The target was a thiol-disulfide isomerase/thioredoxin from Paenibacillus.

Target sequence: MNRIDNQQQFQDEIAQDKYTIMKFDATWCPDCKNLDRFIGDIVSEHKDKSFFAVDSEQFDTLAEKYDVRGIPSLLVFRNGQKLDHLHSKFAKTPTQIREYLNKLAVSSAGK

Starting nanobody, numbered sequentially along the chain: EVQLVESGGGLVQPGGSLRLSCAASGFTISGYYVSWVRQAPGKGLEWIGRIDDDGNTNYNPSLKSLVTISRDNSKNTLYLQMNSLRAEDTATYYCARLLIYSGSYSPNLLDGLKYWGQGTTVTVSS

Here is the predicted structure of the unmutated complex.
């Protein structure tokens, strides 16, 4: 999973006319390390979407802006707008992540 | 803007008690992990304890018998009750909010504390 390196990259990626999933994490986060063990296979199942990891401490203004408190969290963007938020207590297992992403509808409202 | 303002410090005699307040603005205190931290003159920061977003408290084991953390959500305010104060409890007391947490784990010592108040000074002296 590619990581966000700077603020402009974050803004450019969320602006795309496709689902962009931002995984907010931190290097010290045990649940984030556990998620990283299995998330790669799930990402490969969803090639219609873009996936990026965002360090919440490096990008603390983004974490605050988008109400990221518990980590890991998956935030869904399209056309510059936050569309949905999978809170950390629901982002623990492969089943939870797969079910969430499989249910995520592709909206054509911005086309 | 996220702000934390401590109050209630002052001069207190050994053996006395004191309650410090931390008024929060720019966020709802019951939605976050908030800690009390102190710094004695010429010393490093010492974590006292925290209250979690669900109201559970955790304390530094060396201070657990002397302190109680509580909050009043209607006033958006955190409290630190201190009892049986000693000269060694002379310090500047801060409240500080975590930016983020991971399940029940947090860097509940000093790591991850993003927003700090200005501090309130407690002097324990006869």
């Amino acid at each position: 999973m590619n990581r966000i390196d700077n603020q402009q990259q974050f803004q450019d990626e969320i602006a795309q006319d496709k689902y962009t999933i931002m995984k907010f994490d931190a290097t010290w986060c045990p649940d984030c390390k556990n998620l990283d063990r299995f998330i790669g296979d799930i990402v490969s199942e969803h090639k219609d979407k873009s996936f990026f990891a965002v360090d919440s401490e490096q990008f603390d203004t983004l974490a605050e802006k988008y109400d990221v408190r518990g980590i890991p969290s998956l935030l869904v963007f399209r056309n510059g707008q936050k569309l949905d938020h999978l809170h950390s207590k629901f982002a623990k297992t492969p089943t939870q992540i797969r079910e969430y992403l499989n249910k995520l509808a592709v909206s054509s409202a911005g086309k | 803007e996220v702000q934390l303002v401590e109050s209630g410090g002052g001069l207190v005699q050994p053996g006395g008690s004191l309650r410090l307040s931390c008024a929060a603005s720019g966020f709802t205190i019951s939605g976050y992990y908030v800690s009390w931290v102190r710094q004695a003159p010429g010393k490093g920061l010492e974590w006292i304890g925290r209250i979690d977003d669900d109201g559970n408290t955790n304390y530094n084991p060396s201070l657990k018998s002397l302190v109680t953390i509580s909050r009043d959500n209607s006033k958006n305010t955190l409290y630190l009750q201190m009892n049986s104060l000693r000269a060694e409890d002379t310090a500047t007391y801060y409240c500080a909010r975590l930016l983020i947490y991971s399940g029940s784990y947090s860097p509940n010592l000093l790591d991850g504390l993003k927003y700090w108040g200005q501090g309130t000074t407690v002097t324990v002296s006869s």

All structures and changes in binding described here were predicted, not measured.

## Variant 1: positions 99 and 101

Changing leucine 99 to methionine and tyrosine 101 to leucine, in the nanobody's CDR3 loop, left the variant behind the starting design in the prediction. Neither molecule could be placed reliably on the target, so no contacts explained the difference. The starting sequence remained the working design.

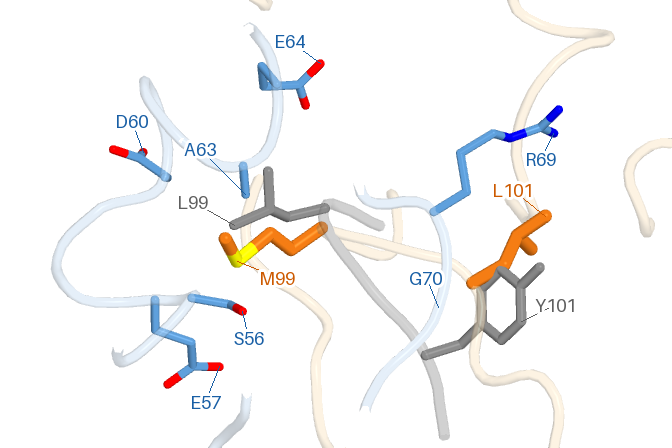
Leucine 99 to methionine and tyrosine 101 to leucine, with old side chains in gray, new ones in orange, and target residues including Glu57, Asp60, Glu64 and Arg69 in blue. Each close-up shows one of several predicted models, with close polar atoms joined by dashes; the text follows the consensus of the predictions, so the two can differ.

## Variant 2: positions 101 and 103

With tyrosine 101 to aspartate and glycine 103 to aspartate, the nanobody again came out behind. Its placement remained too uncertain to interpret, and neither substitution was kept.

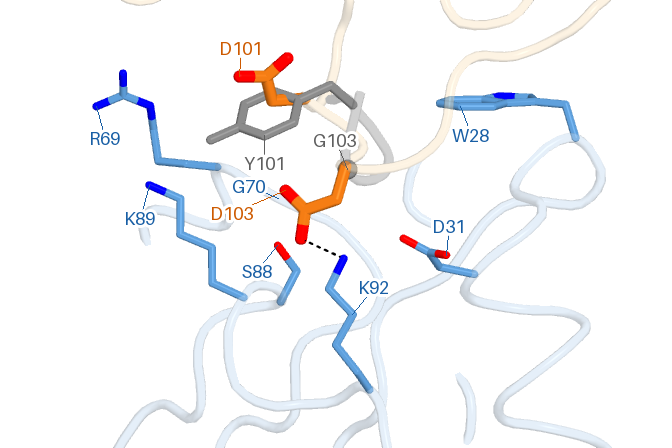
Tyrosine 101 to aspartate and glycine 103 to aspartate, with target Asp31, Arg69 and Lys92.

## Variant 3: position 100

Isoleucine 100 to valine came out far ahead in the prediction and gave the new working design. The nanobody now had a well-defined position, with Val100 nestled against target Trp28, Ser56, Val68, Arg69 and Ile71. Valine is branched and hydrophobic like isoleucine but one carbon smaller, which suggested a largely nonpolar pocket with little spare room.

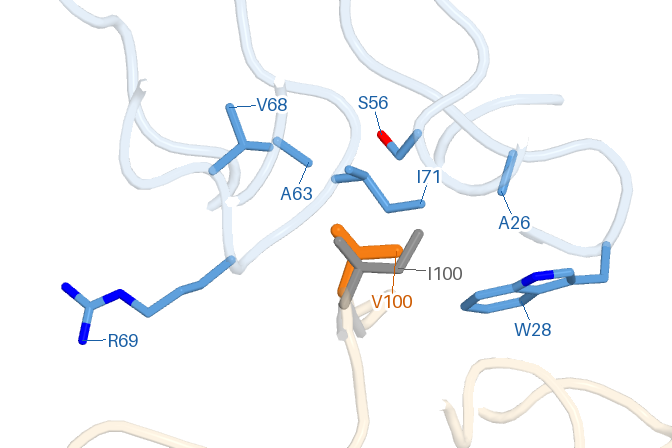
Isoleucine 100 to valine, with target Trp28, Ser56, Val68, Arg69 and Ile71.

## Variant 4: positions 103 and 111

Glycine 103 to serine, paired with aspartate 111 to glutamate, fell behind the working design. Ser103 kept the backbone hydrogen bond to target Asp31 and added side-chain bonds to Asp31 and Lys92, while Glu111 lay against target Trp28 as the aspartate had. Binder Asp53 and Asp54 also gained salt bridges to target Lys89.

However, hydrogen bonds were lost from the binder's Gly31 backbone to target Arg69, and from binder Ser102 to the target's Asp31 backbone. These losses may have outweighed the gains.

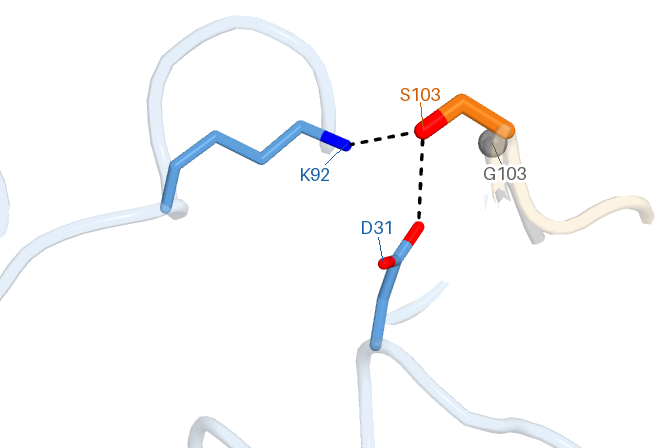
Glycine 103 to serine, with target Asp31 and Lys92.

## Variant 5: positions 100 and 105

The prediction put valine 100 to tyrosine with tyrosine 105 to tryptophan far behind, and the complex lost its defined arrangement. Val100 had occupied the pocket beside target Trp28, whereas Tyr105 had only grazed target Pro30. Crowding at position 100 was the likelier cause, consistent with valine's advantage over isoleucine, although the substitutions were not tested separately.

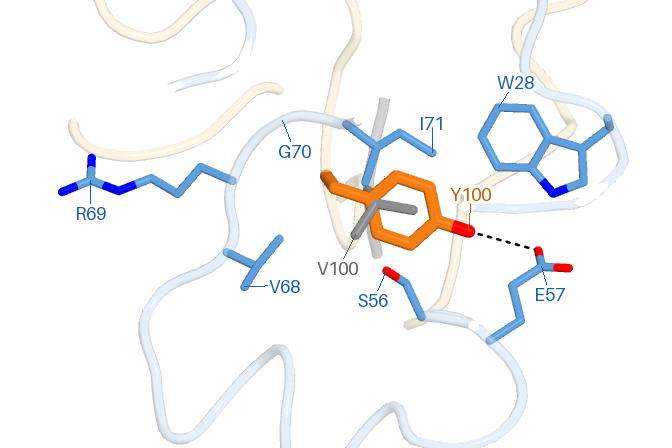
Valine 100 to tyrosine, with target Trp28, Ser56, Val68, Arg69 and Ile71.

## Variant 6: positions 104 and 105

A variant carrying serine 104 to glycine and tyrosine 105 to glutamate came out behind. Gly104 retained the backbone hydrogen bond to target Asp31 but lost serine's side-chain bond to it and the packing against target Pro30. Binder Ser102 also lost a bond to that aspartate. Position 105 stayed marginal to the interface, so the thinner hydrogen-bond network was a plausible explanation.

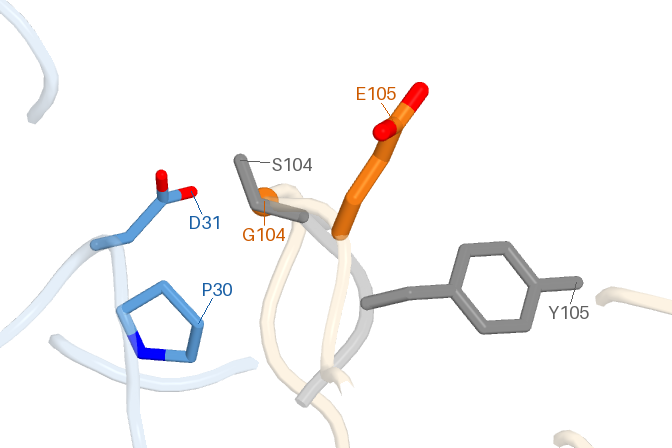
Serine 104 to glycine and tyrosine 105 to glutamate, with target Pro30 and Asp31.

## Variant 7: position 114

Lysine 114 to arginine finished behind in the prediction. Arginine preserved the salt bridge to target Asp60 but not lysine's close packing there. Elsewhere in the loop, Ser102 gained contact with target Trp28, while Ser104 lost its hydrogen bonds to target Asp31. Conserving the charge was apparently not enough to conserve the loop's fit.

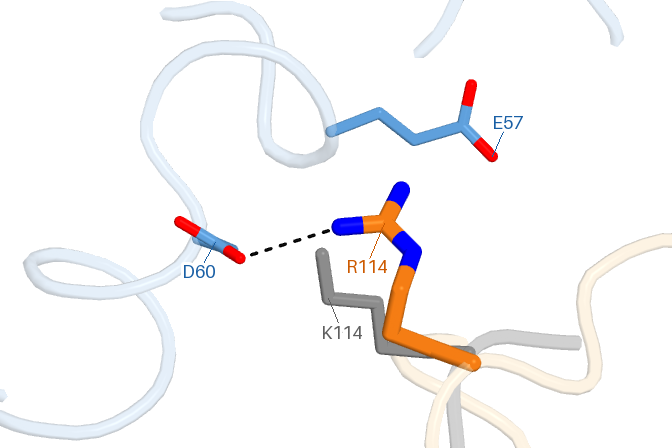
Lysine 114 to arginine, with target Glu57 and Asp60.

## Variant 8: positions 101 and 103

Together, tyrosine 101 to valine and glycine 103 to glutamate came out ahead, and both entered the working design. Val101 gave up the ring's packing against target Arg69 and Gly70 but kept the backbone-to-backbone hydrogen bonds with Arg69 and Ile71.

Glu103 retained the backbone bond to target Asp31, rested against target Lys89 and formed a salt bridge with Lys92. Attraction to these lysines may have outweighed repulsion from the nearby Asp31, although the glutamate's contribution was not isolated.

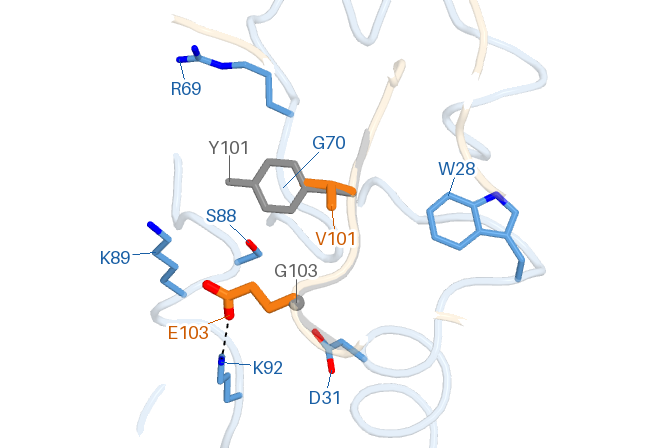
Tyrosine 101 to valine and glycine 103 to glutamate, with target Asp31, Arg69, Lys89 and Lys92.

## Variant 9: positions 101 and 103

Changing valine 101 to phenylalanine and glutamate 103 to leucine put the nanobody far behind. Both positions kept their backbone hydrogen bonds, and Phe101 restored ring packing against target Arg69 and Gly70. Leu103 touched target Lys89 and Lys92 but had no charge to pair with them. The missing salt bridge was a likely contributor, though an effect of phenylalanine could not be excluded.

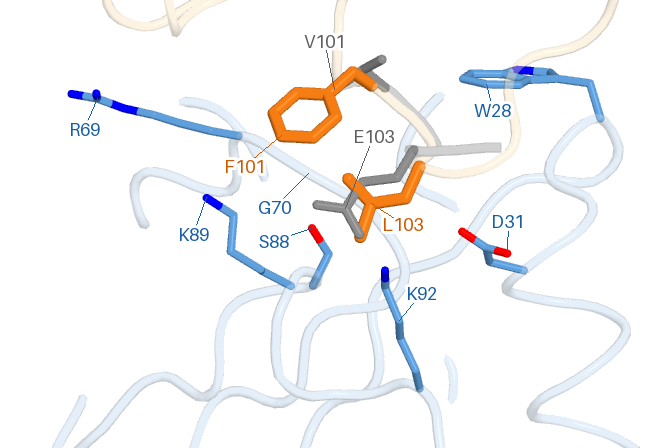
Valine 101 to phenylalanine and glutamate 103 to leucine, with target Arg69, Gly70, Lys89 and Lys92.

## Variant 10: positions 102 and 115

Serine 102 to arginine with tyrosine 115 to alanine landed far behind in the prediction, and no dependable model of the complex emerged. Ser102 had sat against target Cys29 and hydrogen-bonded to the backbone and side chain of target Asp31. Tyr115 had packed against and hydrogen-bonded to target Glu64. Arginine was probably too large for the serine's site, and alanine could not replace the tyrosine's ring or hydroxyl, so either could have been responsible.

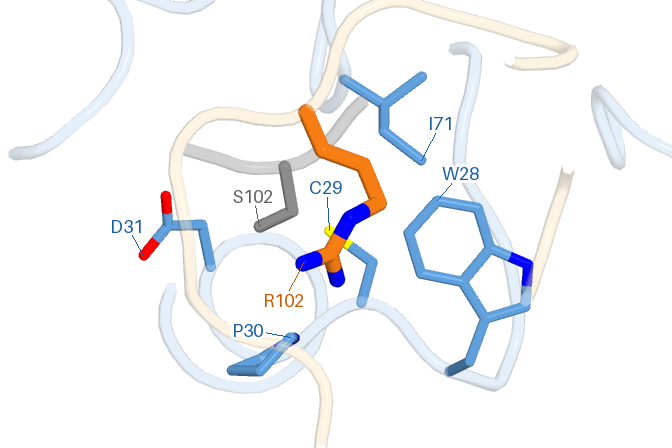
Serine 102 to arginine, with target Trp28, Cys29, Pro30 and Asp31.

## Variant 11: positions 31 and 101

Glycine 31 to aspartate in CDR1, combined with valine 101 to tryptophan, came out ahead and became the working design. Where glycine had offered target Arg69 a backbone hydrogen bond, the binder's new aspartate packed against it and formed a salt bridge. Trp101 kept the backbone pairing and laid its ring against target Arg69 and Gly70. Binder Asp54 also gained a salt bridge to target Lys89, and Glu103 gained contact with target Ser88.

An acid and an aromatic ring both suit arginine's flat, positively charged end, which may explain the gain, but neither substitution could be credited alone.

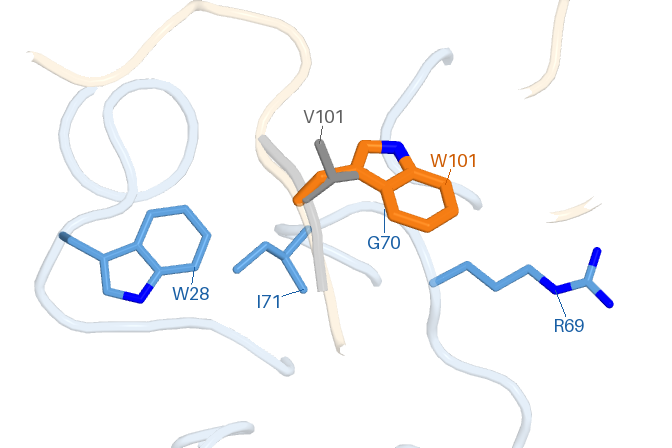
Valine 101 to tryptophan, with target Trp28, Arg69, Gly70 and Ile71.

## Variant 12: positions 54 and 102

The prediction placed aspartate 54 to leucine, in CDR2, with serine 102 to threonine behind the working design. Leu54 lost the salt bridge to target Lys89 and scarcely reached it. Thr102 still bonded to the side chain of target Asp31 but no longer to its backbone, and leaned on target Trp28 and Pro30 instead of Cys29. The lost charge pair, a shift caused by threonine's extra methyl group, or both may have mattered.

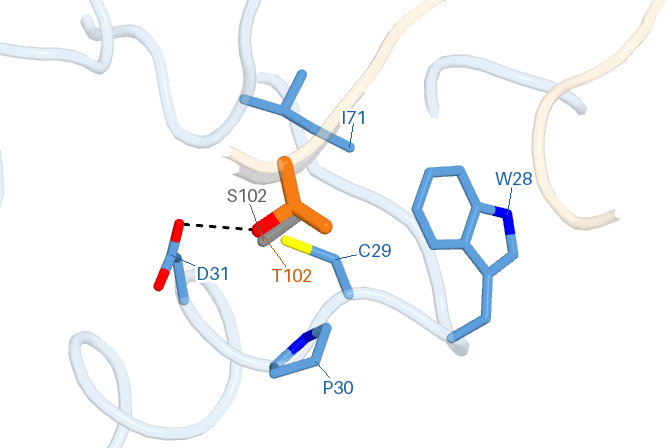
Serine 102 to threonine, with target Trp28, Cys29, Pro30 and Asp31.

## Variant 13: positions 109 and 112

With leucine 109 to asparagine and glycine 112 to valine, the variant came out behind. Position 109 made no persistent target contact in either form. Gly112 had only brushed target Trp28 and Glu57, whereas Val112 packed against Trp28, so the contacts alone did not explain the result.

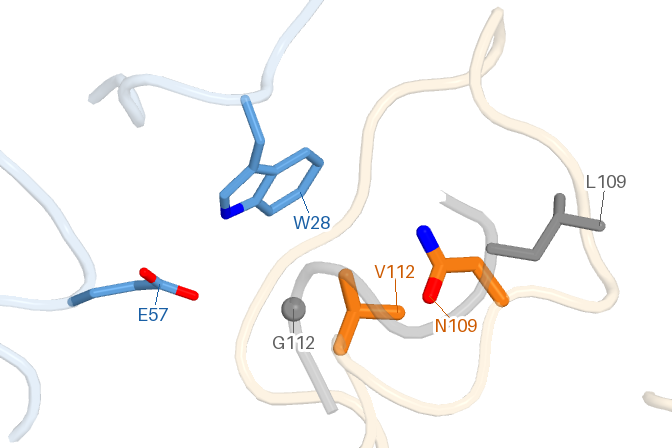
Leucine 109 to asparagine and glycine 112 to valine, with target Trp28 and Glu57.

## Variant 14: position 112

On its own, glycine 112 to valine also fell behind. Valine again met target Trp28, while binder Lys114 lost its packing against target Asp60. Glycine permits backbone shapes that valine resists, so the added contact may have come at the expense of the loop's conformation.

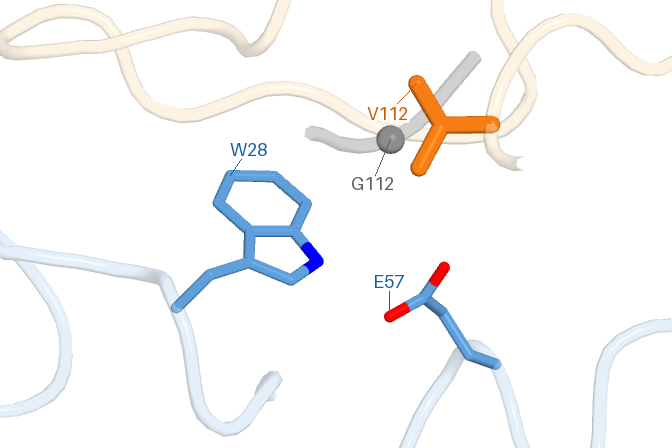
Glycine 112 to valine, with target Trp28 and Glu57.

## Variant 15: position 104

Serine 104 to glycine, made alone, came out behind in the prediction. The backbone hydrogen bond to target Asp31 survived, but the hydroxyl's bond was gone. This suggested that the serine side chain helped to hold the target aspartate, at least in this version of the loop.

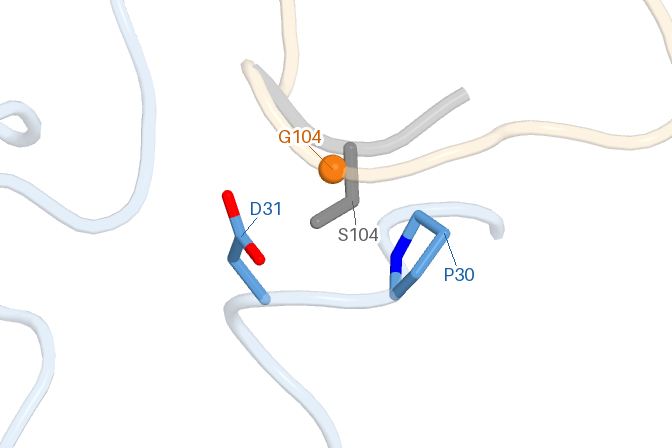
Serine 104 to glycine, with target Pro30 and Asp31.

## Variant 16: positions 104 and 112

Combining serine 104 to glycine with glycine 112 to valine left the nanobody far behind. Val112 pressed against target Trp28, but Gly104 no longer stayed in contact with the target. Binder Ser102 lost its bond to the backbone of target Asp31, and the Glu103 backbone also let go of that residue. Two individually unfavorable substitutions appeared together to loosen this whole stretch of CDR3.

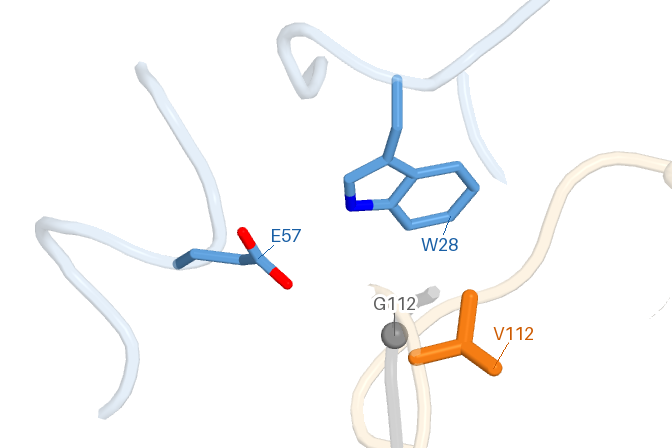
Glycine 112 to valine, shown beside target Trp28 and Glu57.

## Variant 17: positions 98 and 104

Leucine 98 to proline with serine 104 to glycine came out about level with the working design and was not adopted. Neither residue at position 98 engaged the target consistently, and Gly104 kept only the backbone bond to target Asp31. Binder Arg97 lost its salt bridge to target Glu64, while Lys114 and Tyr115 lost packing against target Asp60 and Glu64, respectively. Proline may have offset the glycine's cost by stiffening the loop, but the contacts did not account for the tie.

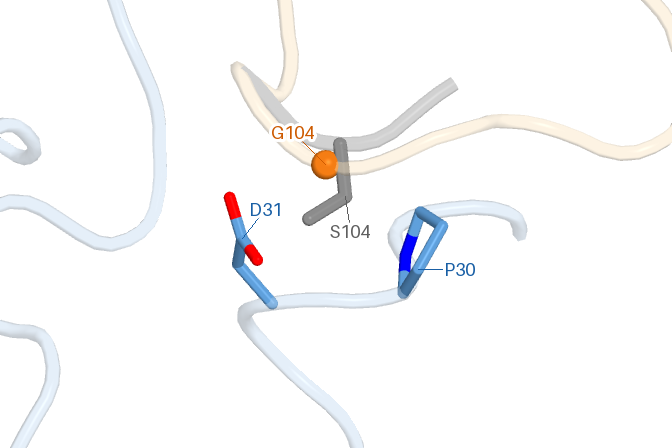
Serine 104 to glycine, shown beside target Pro30 and Asp31.

## Variant 18: positions 32 and 102

Tyrosine 32 to glutamate with serine 102 to lysine finished far behind in the prediction, and the nanobody's position became uncertain. The substitutions removed a CDR1 ring that had rested against target Arg69 and a hydroxyl that had bonded to target Asp31. As with arginine, a long side chain at position 102 probably did not fit despite its complementary charge, although neither was tested alone.

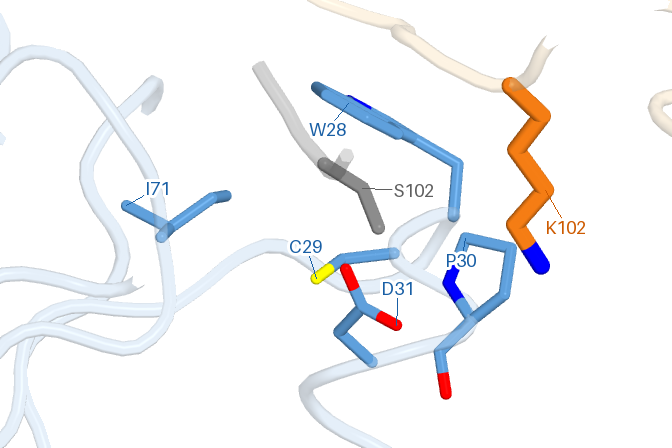
Serine 102 to lysine, overlaid on the working design's pose, with target Trp28, Cys29, Pro30 and Asp31.

## Final design and target preferences

Variant 11 was the best design overall, far ahead of the start in predicted binding and with a confidently modelled interface. It carried glycine 31 to aspartate, isoleucine 100 to valine, tyrosine 101 to tryptophan and glycine 103 to glutamate.

Final sequence: EVQLVESGGGLVQPGGSLRLSCAASGFTISDYYVSWVRQAPGKGLEWIGRIDDDGNTNYNPSLKSLVTISRDNSKNTLYLQMNSLRAEDTATYYCARLLVWSESYSPNLLDGLKYWGQGTTVTVSS

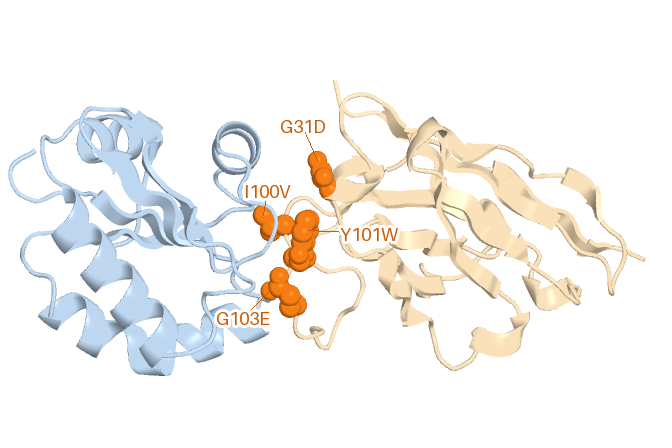
The final complex, with the target in pale blue, the nanobody in pale orange and side chains that differ from the start as orange spheres.

The predictions favored an interface centered on CDR3, with a compact hydrophobic valine at position 100 beside target Trp28 and Ile71. Position 101 paired its backbone with target Arg69 and Ile71. Tryptophan there joined binder Asp31 and Tyr32 around Arg69, though a ring at 101 did not guarantee a gain. Small hydroxyl-bearing serines at 102 and 104 suited target Asp31.

Complementary charges surrounded this core. Binder Glu103 paired with target Lys92, and binder Asp53 and Asp54 with target Lys89. On the target's acidic helix, Asp60 and Glu64 were met by binder Lys114 and Arg97, supported by Leu99 and Tyr115.

The predictions disfavored side chains larger than valine at 100, valine in place of Gly112 and arginine in place of Lys114. On the less direct evidence of paired substitutions, they also disfavored enlarging Ser102 or replacing the acids at 54 and 103 with leucine.